Target, an allene oxide cyclase barrel-like domain-containing protein from Streptomyces: MGDTGPQGPKGDTGPQGAPATRVEVDIPLVATVTESRFVDVDGSSTTSLGDEFIGHGDLLRDGTTVGTWSEFCAITRAAPGGVADLQCTVTLRLPEGDLIAEGELTITNTGLEPATLAITGGTANYRTAQGYVQVSPADSKLTVHLIL

Starting design, a 71-residue minibinder: SLKEEFEAALKEILEANAKATTPEEKQALIEKLEEVKDLYLAKALASSENHPFLHMYIYAMYREVLSEIKQ

Structure prediction before any mutation:
Amino acid sequence: MGDTGPQGPKGDTGPQGAPATRVEVDIPLVATVTESRFVDVDGSSTTSLGDEFIGHGDLLRDGTTVGTWSEFCAITRAAPGGVADLQCTVTLRLPEGDLIAEGELTITNTGLEPATLAITGGTANYRTAQGYVQVSPADSKLTVHLIL
Amino acid sequence: SLKEEFEAALKEILEANAKATTPEEKQALIEKLEEVKDLYLAKALASSENHPFLHMYIYAMYREVLSEIKQ
Repeated sequence: MGDTGPQGPKGDTGPQGAPATRVEVDIPLVATVTESRFVDVDGSSTTSLGDEFIGHGDLLRDGTTVGTWSEFCAITRAAPGGVADLQCTVTLRLPEGDLIAEGELTITNTGLEPATLAITGGTANYRTAQGYVQVSPADSKLTVHLIL
Repeated sequence: SLKEEFEAALKEILEANAKATTPEEKQALIEKLEEVKDLYLAKALASSENHPFLHMYIYAMYREVLSEIKQ
């Protein structure tokens, strides 16, 4: 009784059931700050194009530190009243790997607006990651929505 | 909240700025503003409100008030 080769339950015409096992993962996080800096790139007294916000800190899940974050943002639009758009790149360093998220944040005279940053890449267990990060400033939350 | 305390401190500076007429008065307000920004960043680091969104807000509003003083 020899091996019958690939045992697909039918005459296979190719790999059957190519894995469609996309895993959807939500990671609710809180970011805290260990260091932040605003960089005034042209010496002006106003927020101006190209000024930078730089940040670093811890990521918490359910009150437990699980990783770190780093960000670099550049002002891409400045308007009166302290309103600005920032193009940001954020790295989330987690036990399973790094995630890179990018997109725009808007600051108004009442705070940051909610925003969605696209996940543009990952490392290790996240090397195939797609998805987004929902920034909810009113809740002091950011939630990673992954498809792996 | 730290955000509300910071906003109140900025309002006091803006009210004083409306009355300032000399370069020396303006410079004193700028130095006060720098102290307020640094104080509230430090308070944020030590509190349960220590989120990057608060830090970004502090920097943005500090820069806006600085612009008002220097107009």

All structures and effects described here are predicted, and none rests on measurement.

Round 1. Carrying Y59D, the binder is predicted to attach less firmly than its parent, the starting design. On helix 3, Y59 hydrogen-bonds to target S36 and lies against S36, R37, F38 and F53. Aspartate reaches only F38, and binder R63 also loses its hydrogen bond to the target T46 backbone. A short, charged side chain is probably a poor substitute for a ring on this partly aromatic surface. The edit is dropped.

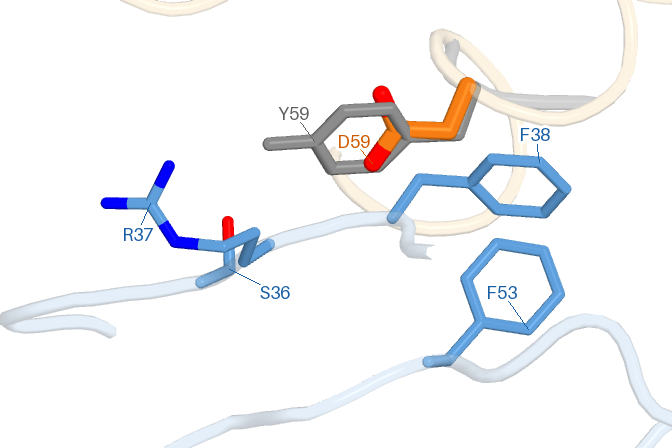
Y59D, with the old side chain in gray, the new one in orange and target S36, R37, F38 and F53 in blue. In every panel, a dashed line is a polar contact in that particular model; the description keeps to bonds found in a majority of the models.

Round 2. In our computational screen, M61H is predicted to leave binding about unchanged. Like methionine, histidine at this helix 3 position rests against target loop residues G82 and N109. It adds a hydrogen bond to the target T108 backbone, while binder Y57 stops packing against N109. The gain and loss may offset each other, and the parent is retained.

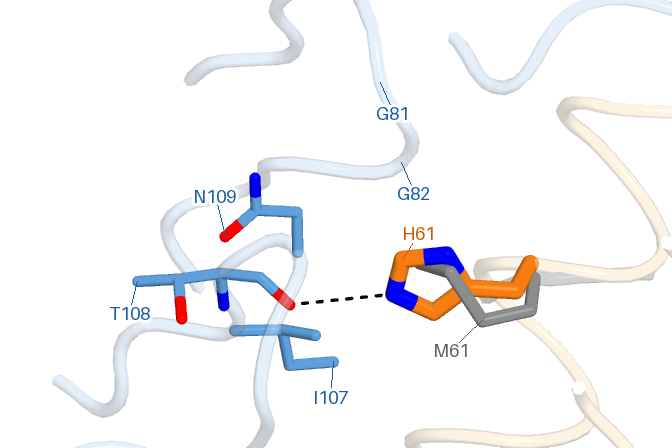
M61H beside target G82, T108 and N109.

Round 3. When the N50F variant is assessed, its modelled binding is far weaker than the parent's. N50, in the loop before helix 3, touches target V33 and hydrogen-bonds to its backbone. Phenylalanine loses both interactions, its own backbone bonds to target S140 instead, and the contacts of binder residues 51 to 53 rearrange. The asparagine amide appears to fasten the loop to a target strand in a way that a phenyl ring cannot. N50 stays.

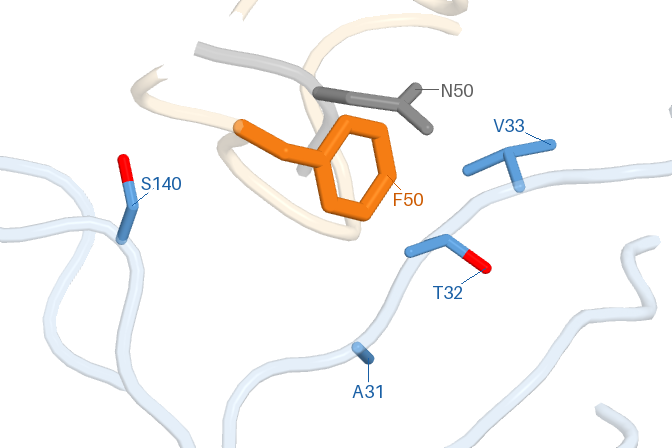
N50F near target V33 and S140, with the old binder laid onto the new pose.

Round 4. The predicted effect of N50M with M61W is that binding gets much weaker. In the parent, N50 bonds to the target V33 backbone and M61 sits against target G82 and N109. The variant cannot be placed reliably, so its contacts are unknown. Loss of the amide is a plausible cause, although the bulky tryptophan may also contribute. Neither edit is kept.

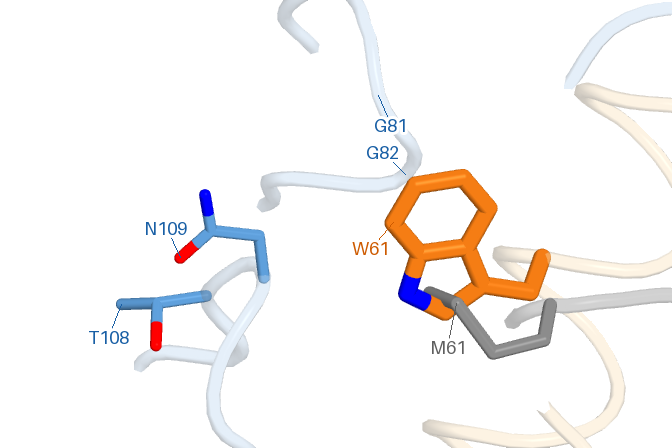
M61W with target G81, G82, T108 and N109.

Round 5. Given H51N, the variant is expected to surpass the parent in binding the target. H51, in the binder loop, both touches and hydrogen-bonds to target S140. Asparagine keeps the contact without the bond, and binder Y59 also loses a hydrogen bond to target S36. The smaller side chain may suit the loop better, but the contacts do not explain the gain. This variant becomes the parent.

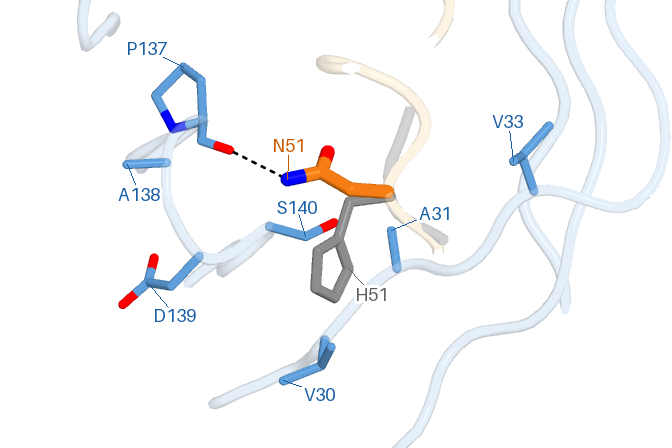
H51N near target P137, A138, D139 and S140.

Round 6. Once K3R is introduced, binding is expected to decrease relative to the parent. On helix 1, either side chain hydrogen-bonds to the target T110 backbone, and arginine also leans on T110. However, binder Y57 loses its packing against target N109 and T110, and binder M61 parts from N109. The larger guanidinium group may disturb the fit of helix 3 against this target loop. Lysine is retained.

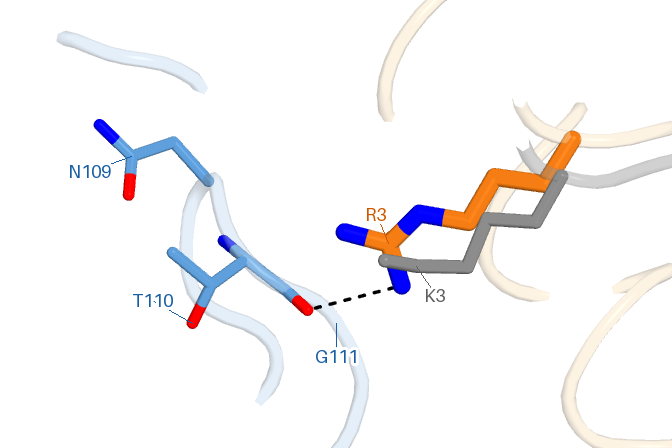
K3R beside target N109, T110 and G111.

Round 7. Carrying N50E and L66V, the binder is predicted to attach less firmly. Glutamate gives up the hydrogen bond to target V33 and only grazes A31, D139 and S140, while binder P52 also loses V33. On helix 3, the shorter valine scarcely reaches target S45, against which leucine rests. The loop rearrangement resembles that of N50F, but the two edits cannot be separated. Both are discarded.

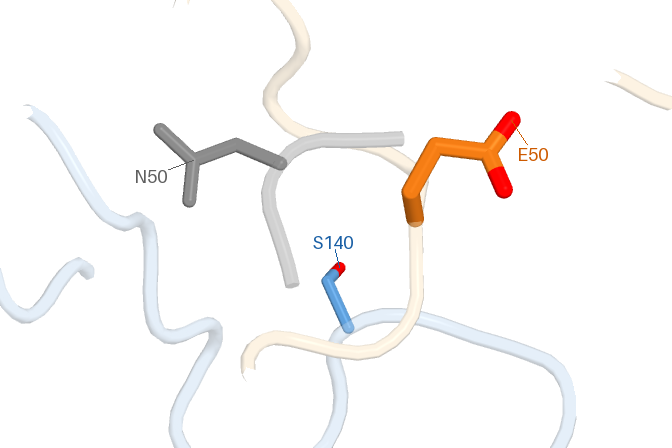
N50E near target S140, with the old binder laid onto the new pose.

Round 8. In our screen, R63K is predicted to make little difference to binding. Lysine preserves much of what arginine does from helix 3: the salt bridge to target D40, the hydrogen bond to the S44 backbone and the contact with F38. The bond to the target T46 backbone goes, while binder Y59 regains one to target S36. A long, positively charged side chain seems sufficient here. With no clear gain, R63 stays.

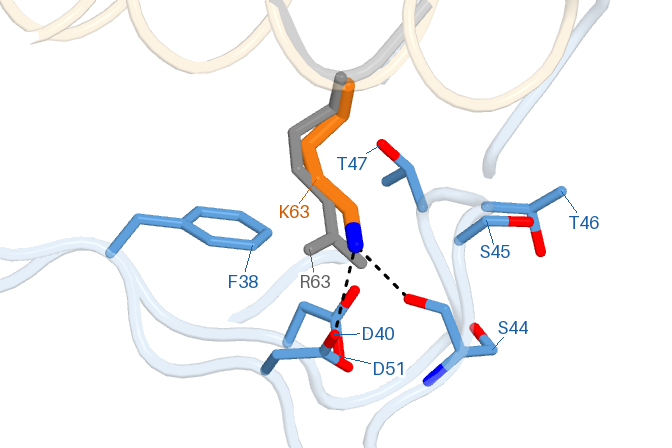
R63K among target F38, D40, S44 and T46.

Round 9. Assessed against the parent, the variant with M56A and S67D is predicted to bind less strongly. M56 extends from helix 3 into a hydrophobic patch formed by target F53, L105 and L112, whereas alanine only brushes target F53 and I107. Binder residue 67 touches target T46 as either serine or aspartate. Lost nonpolar packing is the likelier cause, though a cost from the new charge is not excluded. The parent stands.

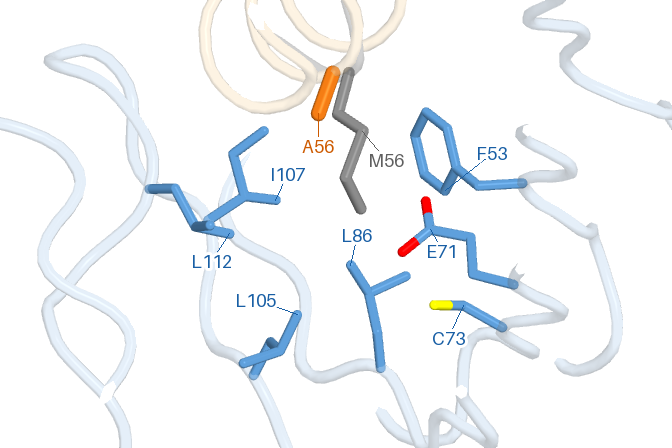
M56A with target F53, L105, I107 and L112.

Round 10. The predicted effect of N50T with F53Y is that binding gets much weaker. In the parent, binder F53 nestles among target L112, V135, P137, S140 and L142, and N50 holds the target V33 backbone. No dependable bound arrangement emerges for the variant. A hydroxyl could be costly in this mostly nonpolar pocket, and threonine may not reproduce the asparagine bond, but neither idea is tested alone. Both edits are dropped.

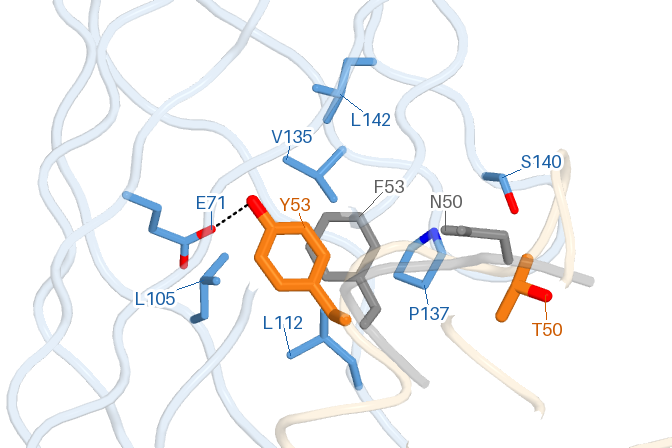
F53Y and N50T, with target L112, V135, P137 and L142.

Round 11. Given K3Q and K70H, the variant is expected to fall short of the parent in binding. Glutamine preserves the hydrogen bond from binder position 3 to the target T110 backbone. At the end of helix 3, histidine loses the lysine's contact with target S45. Binder N50 and P52 also lose interactions with target V33. Both edits reduce positive charge, which may matter against an acidic target, but their shares are unresolved. Neither is carried forward.

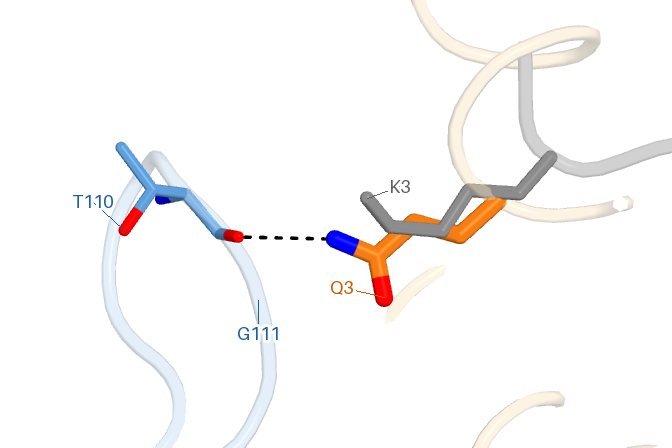
K3Q beside target T110 and G111.

Round 12. Once N51T and P52Q are introduced, binding is expected to decrease sharply. In the parent, N51 touches target S140, and P52 begins helix 3 against target A31, V33 and W69. The variant's position on the target is too uncertain to assign contacts. A polar glutamine may suit that hydrophobic patch poorly, or the branched threonine may reshape the loop. The parent is kept.

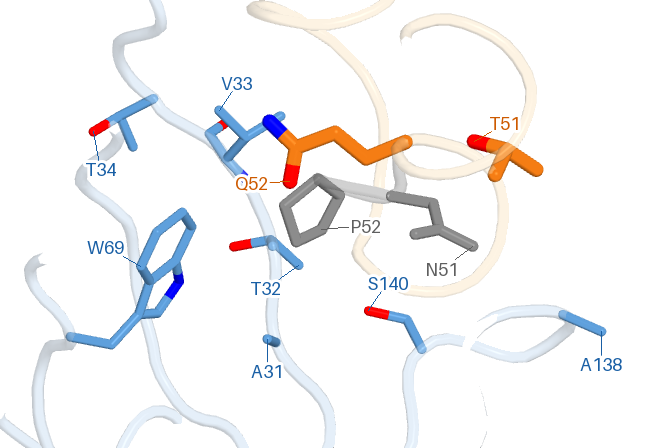
P52Q and N51T near target A31, V33, W69 and S140, with the variant laid onto the earlier design's pose.

Round 13. Carrying S67Y, the binder is predicted to attach about as firmly as the parent. Serine, late in helix 3, touches target T46, and tyrosine covers S45 as well. Meanwhile, binder R63 loses its packing against target F38 and S45 and its bond to the T46 backbone. The ring seems to gain contact at its neighbour's expense, and the edit is not adopted.

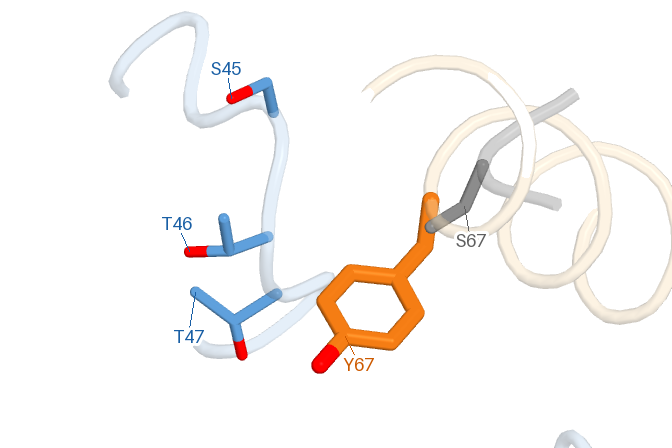
S67Y beside target S45, T46 and T47.

Round 14. In our screen, P52I is predicted to leave binding roughly level. Isoleucine keeps the proline's contacts with target A31, V33 and W69 and also reaches target F53. Its backbone, which unlike proline's has an amide hydrogen, bonds to that of target A31, while binder F53 loses target L112. Nonpolar character may matter more here than the proline ring itself. P52 remains in the parent.

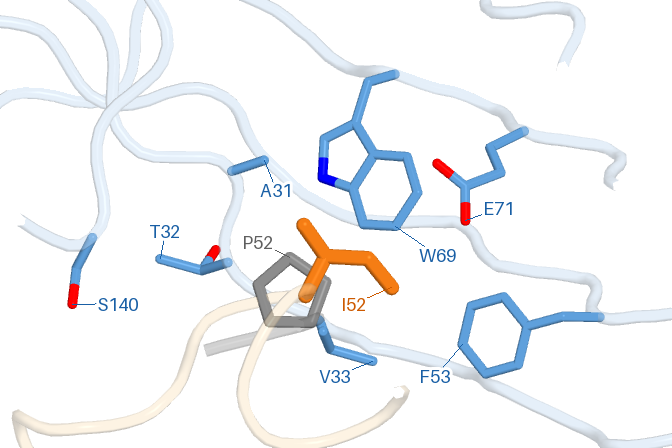
P52I among target A31, V33, F53 and W69.

Round 15. When N50H and Y57Q are assessed together, computed binding is far weaker than the parent's. Y57, on helix 3, lies along target N109, T110 and G111 and hydrogen-bonds to the N109 backbone. The variant lacks both this ring and the asparagine that holds target V33, and it yields no trustworthy placement. Either loss could be responsible, and both edits are set aside.

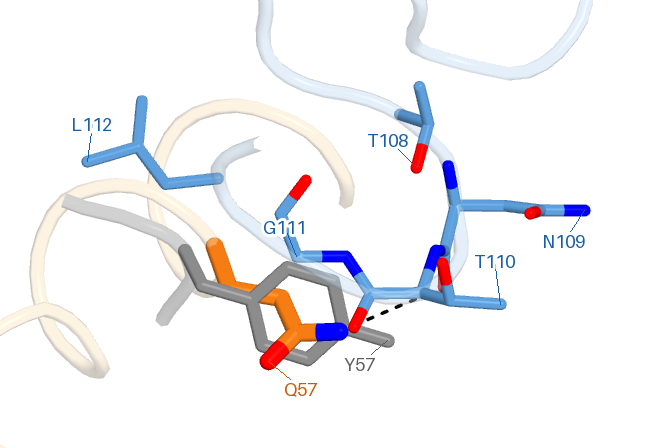
Y57Q with target N109, T110 and G111.

Round 16. The expected effect of K3E with R63F is that binding gets far weaker. Glutamate cannot donate the lysine's hydrogen bond to the target T110 backbone and finds no lasting contact. Phenylalanine still meets target F38 and S45 but forfeits the salt bridge to D40 and the bonds to the S44 and T46 backbones. Binder N50 also loses its bond to target V33. Removing these cationic donors plausibly loosens the interface, although neither edit is isolated. The parent stands.

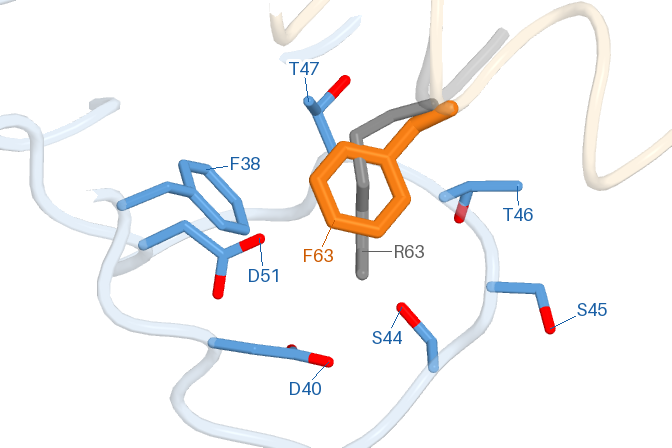
R63F among target F38, D40, S44, S45 and T46.

Round 17. Given M61D, the variant is expected to fall short of the parent in binding. Aspartate loses the methionine's contacts with target G82 and N109, and binder Y57 no longer bonds to or rests on N109. Since histidine is tolerated here, the position probably needs reach and no negative charge, rather than methionine specifically. M61 stays.

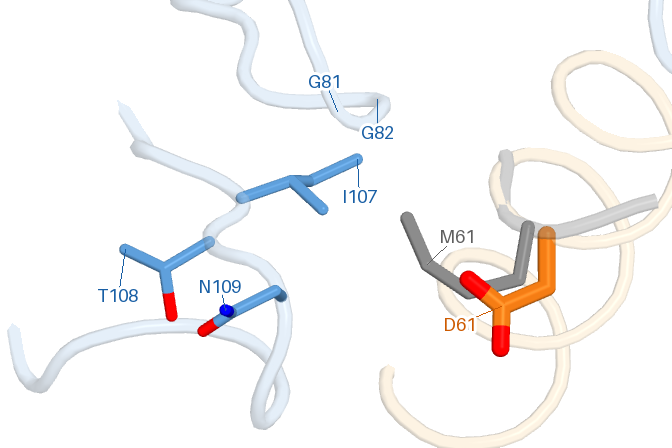
M61D near target G82, T108 and N109.

Round 18. Once H55F and A60Y are introduced, binding is expected to increase relative to the parent. Both sit on helix 3. Where alanine touches only target I107, tyrosine spans T47, G82, A84, I107 and T108 and hydrogen-bonds to the G82 and V83 backbones. F55 keeps the histidine's contact with target V33 but lacks its bond to S36, and binder L45, M56 and M61 each shed some packing. The tyrosine appears to fill unused space, though the gain cannot be assigned to either edit alone. Both are carried forward.

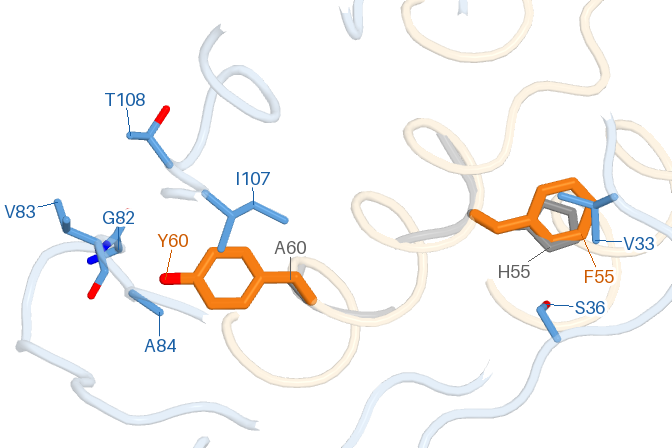
A60Y and H55F, with target V33, S36, G82, V83 and I107.

The best design combines H51N, H55F and A60Y. It is predicted to bind far better than the starting design, and its interface is modelled with confidence.

Final design: SLKEEFEAALKEILEANAKATTPEEKQALIEKLEEVKDLYLAKALASSENNPFLFMYIYYMYREVLSEIKQ

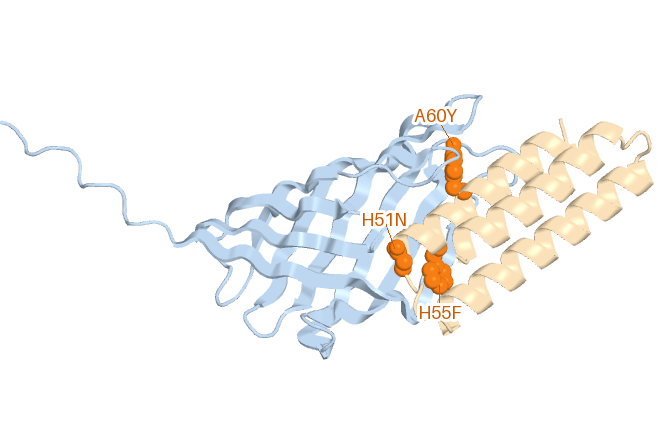
The whole final complex, with the target in pale blue, the binder in pale orange and the side chains changed by H51N, H55F and A60Y as orange spheres.

Against this target, the predictions favor an interface carried by binder helix 3 and the loop before it. In the loop, they favor asparagine at 50, bonded to the target V33 backbone, and asparagine over histidine at 51. Early in the helix, they favor nonpolar side chains against the target's hydrophobic surface: proline or isoleucine at 52 and, on the evidence of paired edits only, phenylalanine at 53 and 55 and methionine at 56. Tyrosines at 57, 59 and 60 combine broad packing with hydrogen bonds to the target backbone, though only position 59 is tested alone. Position 61 accepts methionine or histidine, position 63 accepts arginine or lysine opposite target D40, and lysine is preferred to arginine at 3.

The predictions disfavor aspartate at 59 or 61 and every variant that replaces N50. Paired edits also argue against shrinking M56, adding polar groups at 52 or 53, and removing positive charge at 3, 63 or 70. Extra contact alone, as with tyrosine at 67, brings no expected benefit when a neighbouring binder residue loses its own.